# Side-chain replacements in a nanobody against a bacterial DNA repair protein

A loop glutamine is the most distinctive residue of this site on bacterial methylated-DNA--protein-cysteine methyltransferase: the starting nanobody rests tyrosines against it and hydrogen-bonds to its backbone. All structures and outcomes here are computed predictions, untested by experiment.

Target sequence: MTYYKMIYHSPLGPLSLVADESGLRGAWFVGQKYFENGLSGQVIEASNPFLEQTAQLLDAYFASQDVDFSSLTLADAGTDFQKRVWSYLSQIPKGKTVTYGRIARDLDIASAQAVGGAVGRNPFSIIIPCHRVLGSQGQMTGYAGGLDKKLWLLNHEAAKIDRKK

Starting nanobody: DVQLVESGGGLVQAGGSLRLSCAASGFTISSYAMYWGRQAPGKGREWVSGINGGDGSTYYADSVKGRFTISRDNAKNTLYLQMNNLKPEDTALYYCARYDEDSEDNWYWGQGTQVTVSS

Folding the sequences together gives this model.
């Protein structure tokens, strides 16, 4: 398998963007847990159309534009279980959050711990929005890029804050 | 009956300090993640800091890290924000929030307390 890799420089630090000939394979913060996990082949430091498209969408995302990441073609990766969880995550709207327990209930999965494992192994940082998943009772936990990045991303996406005047 | 009542806001000179309080009733504060948020004139809403239920792990926005400290007193059921070395850009309405899974935006909010930092 031949992979193409570029480094995308974001306000949160460098992201490793990796694609194959079929689509985007991953987007990882350099230094995160499970960094570039599951790559089995030659990695070439060169662009391809999927990497260019991903960088353009990330530029728009960080410029606070409405971005539809579903327009990206993602390479087949992960187990069937992981892909079920990641598909759920992709449906969480900007400005909304869900808990690991809620995901487990909605997917009829007995173990919220198993959901947490799949969420933490998300290979598509930002693009599949695992930063929108909270622990029990709203706890900030479990982000492979670190909690400061998670808080930053939630602020960047800006949930509506209802207050009375 | 869940209530969150913020206090401790006011006018302060740059470089000064304020301590905000959020008195909670109708629930046990240590069972939830509790957050401080703010909204400045002409700017979007911003989460400033949070504290997890149980273990009390804390986290901060980059703009306040090293200057603000979130804490709670479980016996008084009260959340605090100690704000030091205040800057004019910290001027905002500050509010506390509790996670509410069933609400439309996942949060129950207090009314807020105004902080104004003069140069």
């Amino acid at each position: 398998m031949t992979y193409y890799k570029m480094i995308y420089h974001s306000p949160l630090g460098p992201l490793s963007l990796v694609a194959d000939e079929s689509g985007l394979r991953g987007a990882w913060f350099v230094g995160q847990k499970y960094f570039e996990n599951g790559l089995s082949g030659q990695v070439i430091e060169a662009s391809n159309p999927f990497l260019e498209q991903t960088a353009q969408l990330l530029d728009a995302y960080f410029a606070s534009q409405d971005v539809d990441f579903s327009s990206l073609t993602l390479a087949d990766a992960g187990t069937d279980f992981q892909k079920r969880v990641w598909s759920y995550l992709s449906q969480i709207p900007k400005g909304k959050t869900v808990t690991y327990g809620r995901i487990a209930r909605d997917l009829d999965i007995a173990s919220a711990q198993a959901v947490g494992g799949a969420v933490g192994r998300n290979p598509f940082s930002i693009i599949i929005p695992c930063h929108r998943v909270l622990g029990s009772q709203g706890q900030m936990t479990g982000y492979a890029g670190g909690l400061d990045k998670k808080l930053w991303l939630l602020n960047h996406e800006a949930a509506k804050i209802d207050r009375k005047k | 009956d869940v209530q969150l009542v913020e206090s401790g806001g006011g006018l302060v000179q740059a470089g000064g300090s304020l301590r905000l309080s959020c008195a909670a009733s109708g629930f046990t504060i240590s069972s939830y993640a509790m957050y401080w948020g703010r909204q400045a004139p002409g700017k979007g809403r911003e989460w400033v800091s949070g504290i997890n239920g149980g273990d009390g792990s804390t986290y901060y926005a980059d703009s306040v890290k090293g200057r603000f400290t979130i804490s709670r007193d479980n016996a008084k059921n009260t959340l605090y924000l100690q704000m030091n070395n205040l800057k004019p850009e910290d001027t905002a309405l500050y509010y506390c929030a509790r996670y509410d899974e069933d609400s439309e935006d996942n949060w129950y909010w207090g009314q807020g307390t105004q902080v104004t930092v003069s140069s």

Numbering is sequential along each chain and follows no antibody scheme. Replacements are always in the binder, and each variant is built from and compared with the baseline, the best design so far.

1. What happens with asparagine in place of Ser31, threonine in place of Asn52 and glutamate in place of Asn106? Ser31 grazes target Gln137, while Asn52 hydrogen-bonds to the target's Met140 backbone and Asn106 to its Thr97. Predicted affinity falls sharply, and no reliable binding pose emerges. Disrupted hydrogen bonds may be responsible, but the replacements cannot be judged separately.

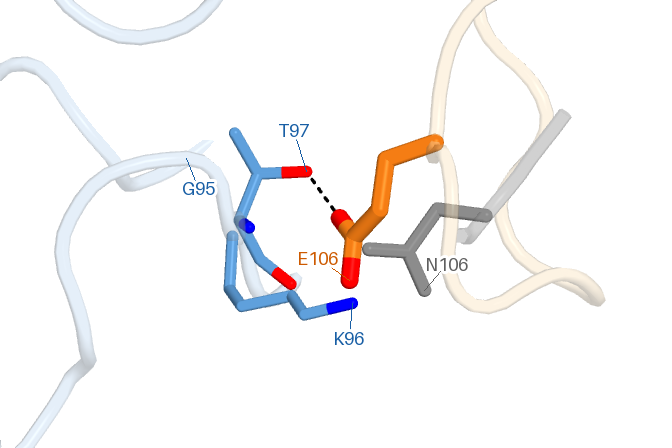
Glutamate in place of Asn106 near target Gly95, Lys96 and Thr97, with the old side chain gray, the new one orange and target residues blue. Here and below, any dashes link polar atoms that lie close in one sampled model; a bond that most other predictions lack is treated as absent in the text.

2. How does the binder fare with threonine in place of Ser31, histidine in place of Gly53 and serine in place of Asn106? Ser31 and Gly53 only brush target Gln137 and Gln139, respectively; Asn106 bonds to target Thr97. This variant is superior by the score and becomes the baseline. His53 lies against both glutamines, Thr31 remains peripheral, Ser106 keeps the bond to Thr97's backbone, and binder Trp47 gains contact with target Leu151. Histidine plausibly fills space that glycine leaves empty, though its contribution is not isolated.

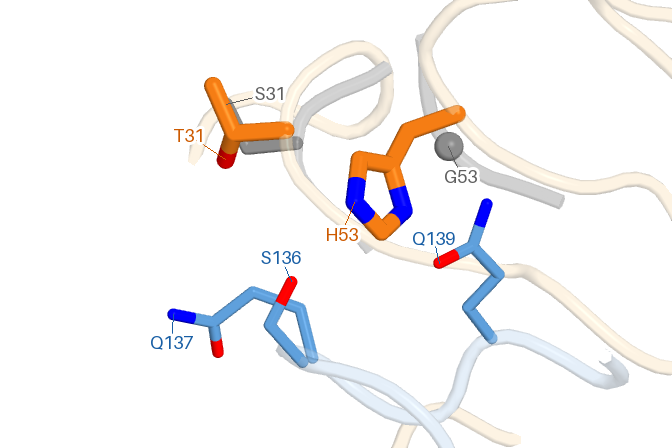
Histidine in place of Gly53 and threonine in place of Ser31, beside target Ser136, Gln137 and Gln139.

3. What follows from threonine in place of Tyr32 and aspartate in place of Tyr99? Both rings touch target Gln137, and Tyr99, in CDR3, also covers target Thr99, Leu134 and Gly138. The pair is predicted to be strongly deleterious. The binder cannot be placed with confidence, perhaps because short polar side chains cannot supply the same packing surface.

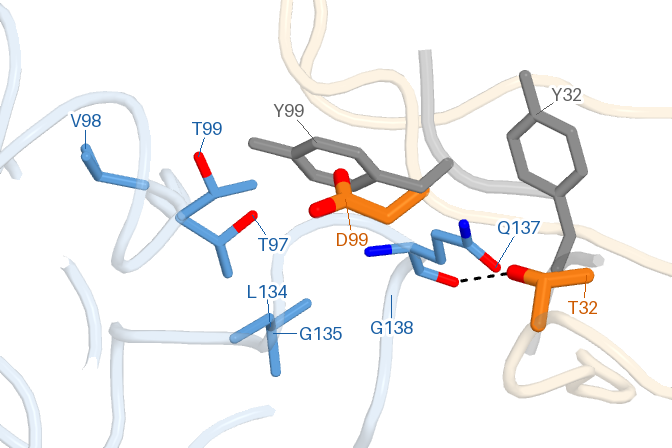
Aspartate in place of Tyr99 and threonine in place of Tyr32, with target Thr99, Leu134, Gln137 and Gly138.

4. What about histidine in place of Ala33 and glutamine in place of Asp105? Ala33 bonds backbone to backbone with target Gln137 and sits against Gly138; Asp105 touches target Ile161. Predicted affinity decreases greatly, leaving no dependable pose. A ring may be too bulky where the backbones approach so closely.

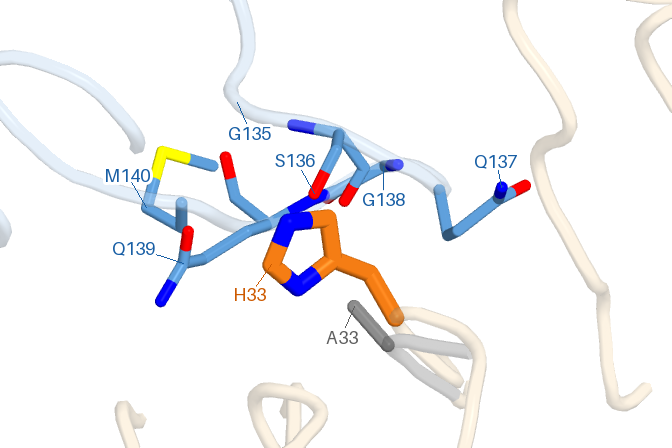
Histidine in place of Ala33, overlaid on the baseline pose near target Gln137, Gly138 and Gln139.

5. How do phenylalanine in place of Asn52 and valine in place of Tyr99 affect the design? Asn52 meets target Gln139 and Met140, while Tyr99 covers the patch around target Leu134. The variant is far inferior by the score, and its placement is uncertain. Phenylalanine's side chain cannot reproduce asparagine's hydrogen bond, and valine probably lacks tyrosine's reach.

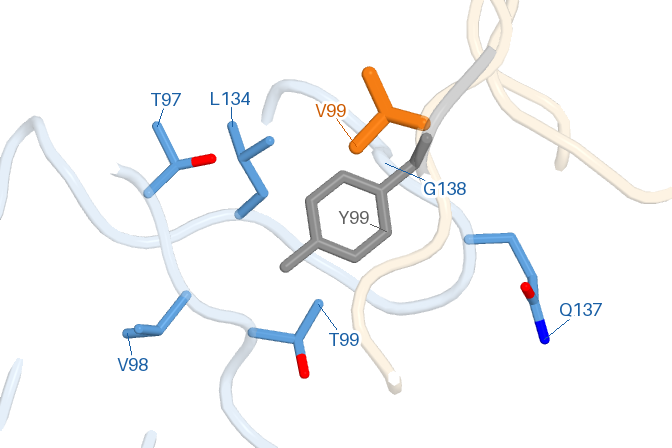
Valine in place of Tyr99, overlaid on the baseline pose near target Thr99, Leu134 and Gly138.

6. What results from serine in place of Thr31 and phenylalanine in place of Trp107? Thr31 skims target Gln137, and Trp107 leans on target Leu134. The modelled interface deteriorates markedly. Both contacts persist, but binder Tyr32 loses its packing against Gln137. The smaller ring might support neighbouring residues less well, although the contacts do not explain so large a decline.

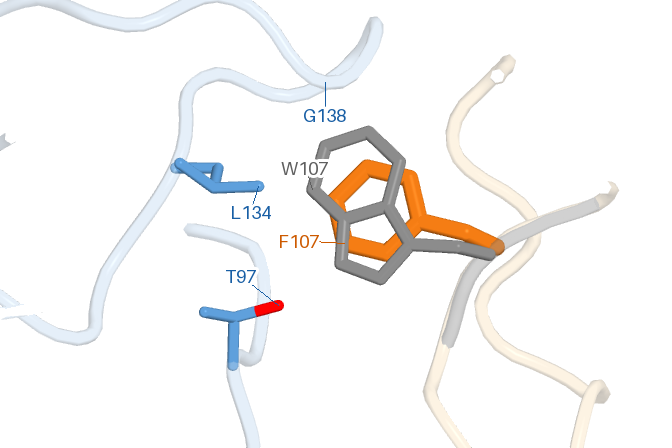
Phenylalanine in place of Trp107, with target Thr97, Leu134 and Gly138.

7. What is the effect of aspartate in place of Asn52 and serine in place of His53? Together, these CDR2 residues engage target Gln137, Gln139 and the Met140 backbone. Predicted affinity falls steeply, with no trustworthy pose. Aspartate lacks asparagine's hydrogen-bond donor and serine offers less surface than histidine; either could matter.

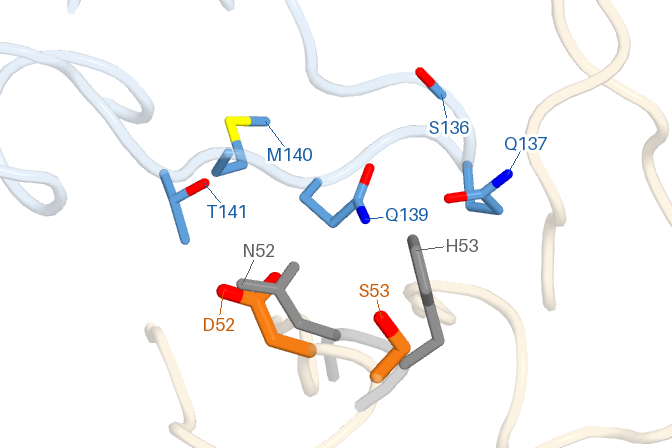
Aspartate in place of Asn52 and serine in place of His53, near target Gln137, Gln139 and Met140.

8. What if aspartate in place of Asn52 comes with leucine in place of His53 and aspartate in place of Ser106? His53 touches both target glutamines, while Asn52 and Ser106 bond to the target backbone at Met140 and Thr97. The combination is predicted to be highly deleterious. Leu53 preserves the packing, but both hydrogen bonds vanish, and binder Tyr59 shifts from target Met140 to Leu147. Carboxylates probably make poor partners for these stretches of backbone.

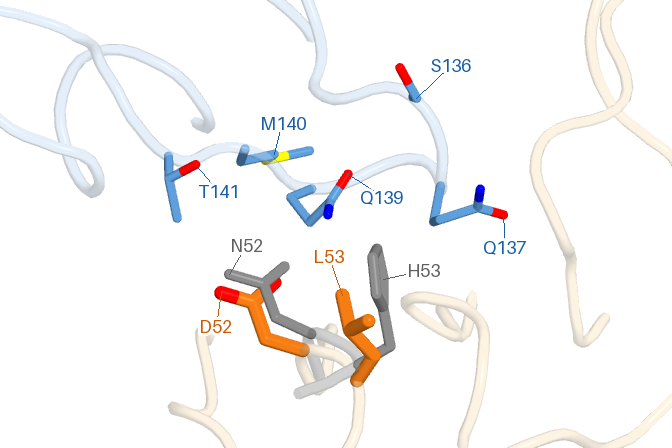
Leucine in place of His53 and aspartate in place of Asn52, near target Gln137, Gln139 and Met140.

9. Where do valine in place of Tyr59 and serine in place of Tyr99 leave the design? Tyr59 rests on target Met140, and Tyr99 spans target Thr99, Leu134, Gln137 and Gly138. By the score, it is much inferior. Val59 reaches target Met140, Leu147 and Leu151, but Ser99 merely grazes Gln137 and Gly138, and binder Glu101 loses its salt bridge to target Arg102. Lost aromatic packing at position 99 is a likely contributor.

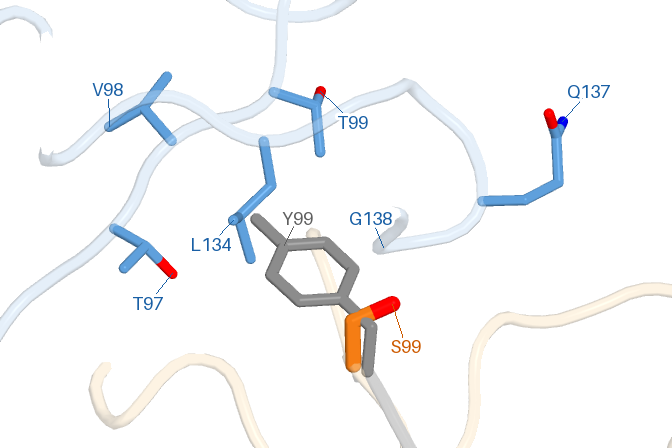
Serine in place of Tyr99, with target Thr99, Leu134, Gln137 and Gly138.

10. What comes of phenylalanine in place of Ala33 and leucine in place of both Tyr35 and Glu101? Ala33 and Tyr35 bond to the target backbone at Gln137 and Gly138, and Glu101 pairs with target Arg102 and Arg105. There is a large decrease in predicted affinity, and no convincing pose. Crowding at position 33 and lost polar contacts are both plausible causes.

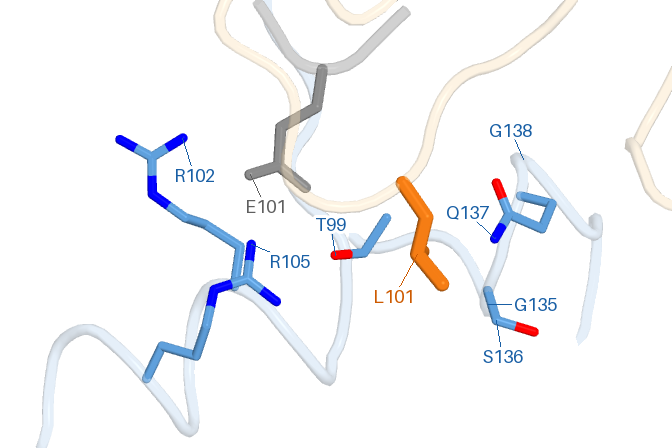
Leucine in place of Glu101, overlaid on the baseline pose near target Arg102 and Arg105.

11. How does the site receive isoleucine in place of Asn52 and leucine in place of Tyr99? Asn52 bonds to the target's Met140 backbone, and Tyr99 lies over its Leu134 patch. The variant is far inferior by the score, with its binding geometry unresolved. Hydrophobicity alone apparently cannot stand in for this amide and aromatic ring together.

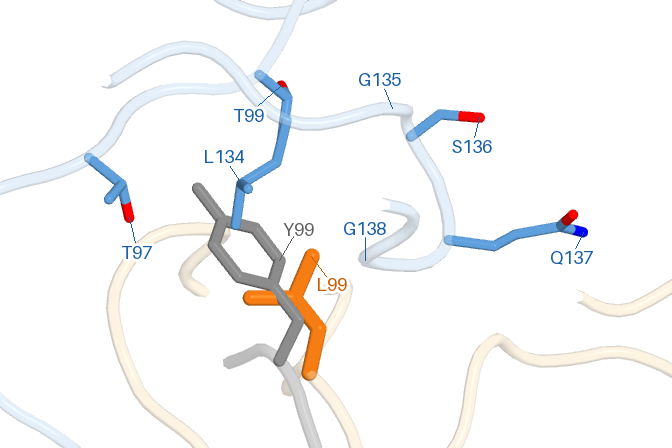
Leucine in place of Tyr99, with target Thr99, Leu134, Gln137 and Gly138.

12. What happens with asparagine in place of Tyr35, valine in place of Tyr59 and aspartate in place of Glu101? Both tyrosines touch target Met140, and Glu101 pairs with target Arg102 and Arg105. Predicted affinity falls a long way, and no pose is well supported. Each new side chain is shorter, so insufficient reach may contribute.

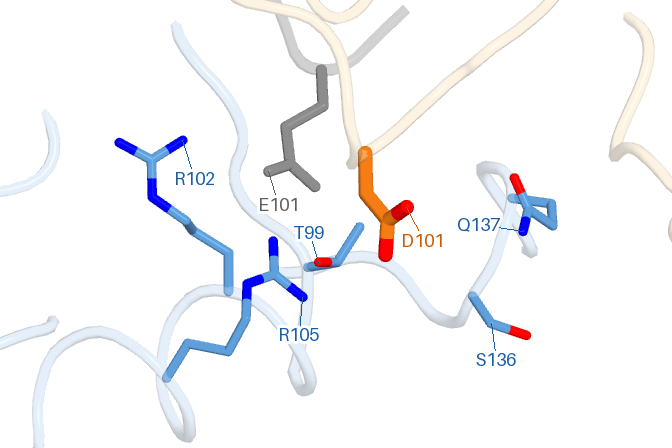
Aspartate in place of Glu101, overlaid on the baseline pose near target Arg102 and Arg105.

13. What follows from tyrosine in place of Glu104 and asparagine in place of Ser106? Glu104's backbone bonds to target Lys96, and Ser106 bonds to the target's Thr97 backbone. Predicted affinity rises, and this variant becomes the baseline. Neither new residue holds a steady target contact, so local contacts do not explain the gain. The CDR3 loop may instead let the binder settle differently.

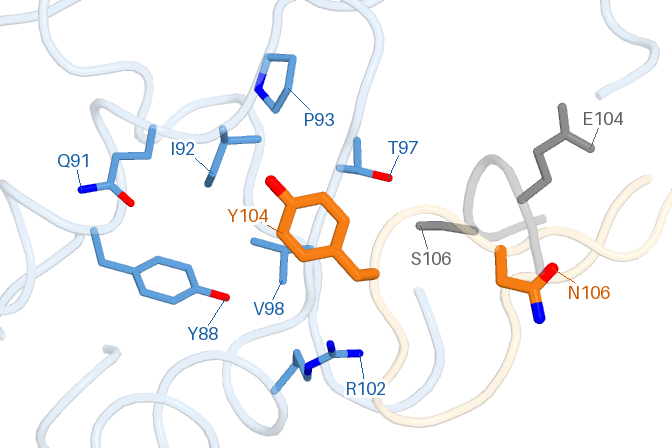
Tyrosine in place of Glu104 and asparagine in place of Ser106, with the previous binder overlaid on the new pose near target Tyr88, Pro93, Thr97 and Arg102.

14. How does the design respond to glutamine in place of Tyr32 and aspartate in place of Ser103? Tyr32 lies against target Gln137; Ser103 has no lasting target contact. The modelled interface deteriorates severely. Gln32 touches and hydrogen-bonds to Gln137, but binder Gln111 loses its backbone bond to target Arg163, and binder Asp62 approaches target Asp148. That loss and the like-charge repulsion may outweigh the new bond.

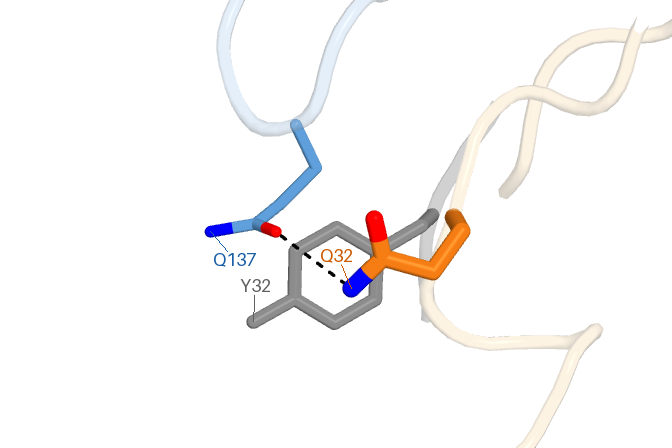
Glutamine in place of Tyr32, beside target Gln137.

15. What results from leucine in place of Tyr35, phenylalanine in place of Tyr59 and histidine in place of Tyr104? Tyr35 bonds to the target's Gly138 backbone and, like Tyr59, touches its Met140; Tyr104 has no steady partner. Predicted affinity decreases. Phe59 contacts target Met140 and Leu151, and His104's backbone bonds to target Lys96, but Leu35 disengages. Binder Gln39 also loses bonds to target Asp162 and Arg163, as does binder Arg45 to target Gly95. These losses probably exceed the gains.

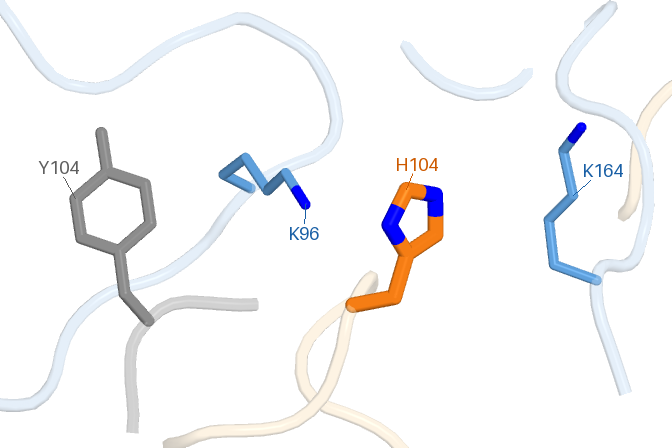
Histidine in place of Tyr104, with the previous binder overlaid on the new pose near target Lys96 and Lys164.

The best design is variant 13, far superior to the start by the score and with a confidently modelled interface. It carries Thr31, His53 and Tyr104, with the original Asn106 restored.

Final sequence: DVQLVESGGGLVQAGGSLRLSCAASGFTISTYAMYWGRQAPGKGREWVSGINHGDGSTYYADSVKGRFTISRDNAKNTLYLQMNNLKPEDTALYYCARYDEDSYDNWYWGQGTQVTVSS

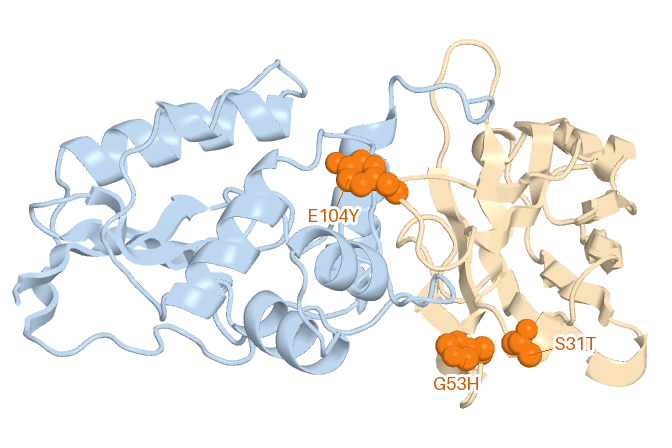
The final complex, with the target pale blue, the binder pale orange and side chains that differ from the start shown as orange spheres.

The predictions favor a binder that closely follows the target loop from Leu134 to Met140. That suggests a small residue at binder position 33, Tyr35 and Asn52 to hydrogen-bond with the loop's backbone, and His53 against its glutamines. Aromatic packing comes from binder Tyr32, Tyr59, Tyr99 and Trp107.

The framework also carries the modelled interface: binder Trp47 meets target Leu151 and Asn155, binder Lys65 pairs with target Asp148, and binder Gln39, Arg45, Tyr95 and Trp109 gather around target Arg163. Binder Glu101's salt bridges are absent from the final model, and positions 104 and 106 appear not to need direct contacts.

The predictions disfavor bulk at binder position 33, loss of the amide at 52, and smaller side chains at 32, 35, 99 or 107. Because every variant combines replacements, these preferences for individual positions remain inferences.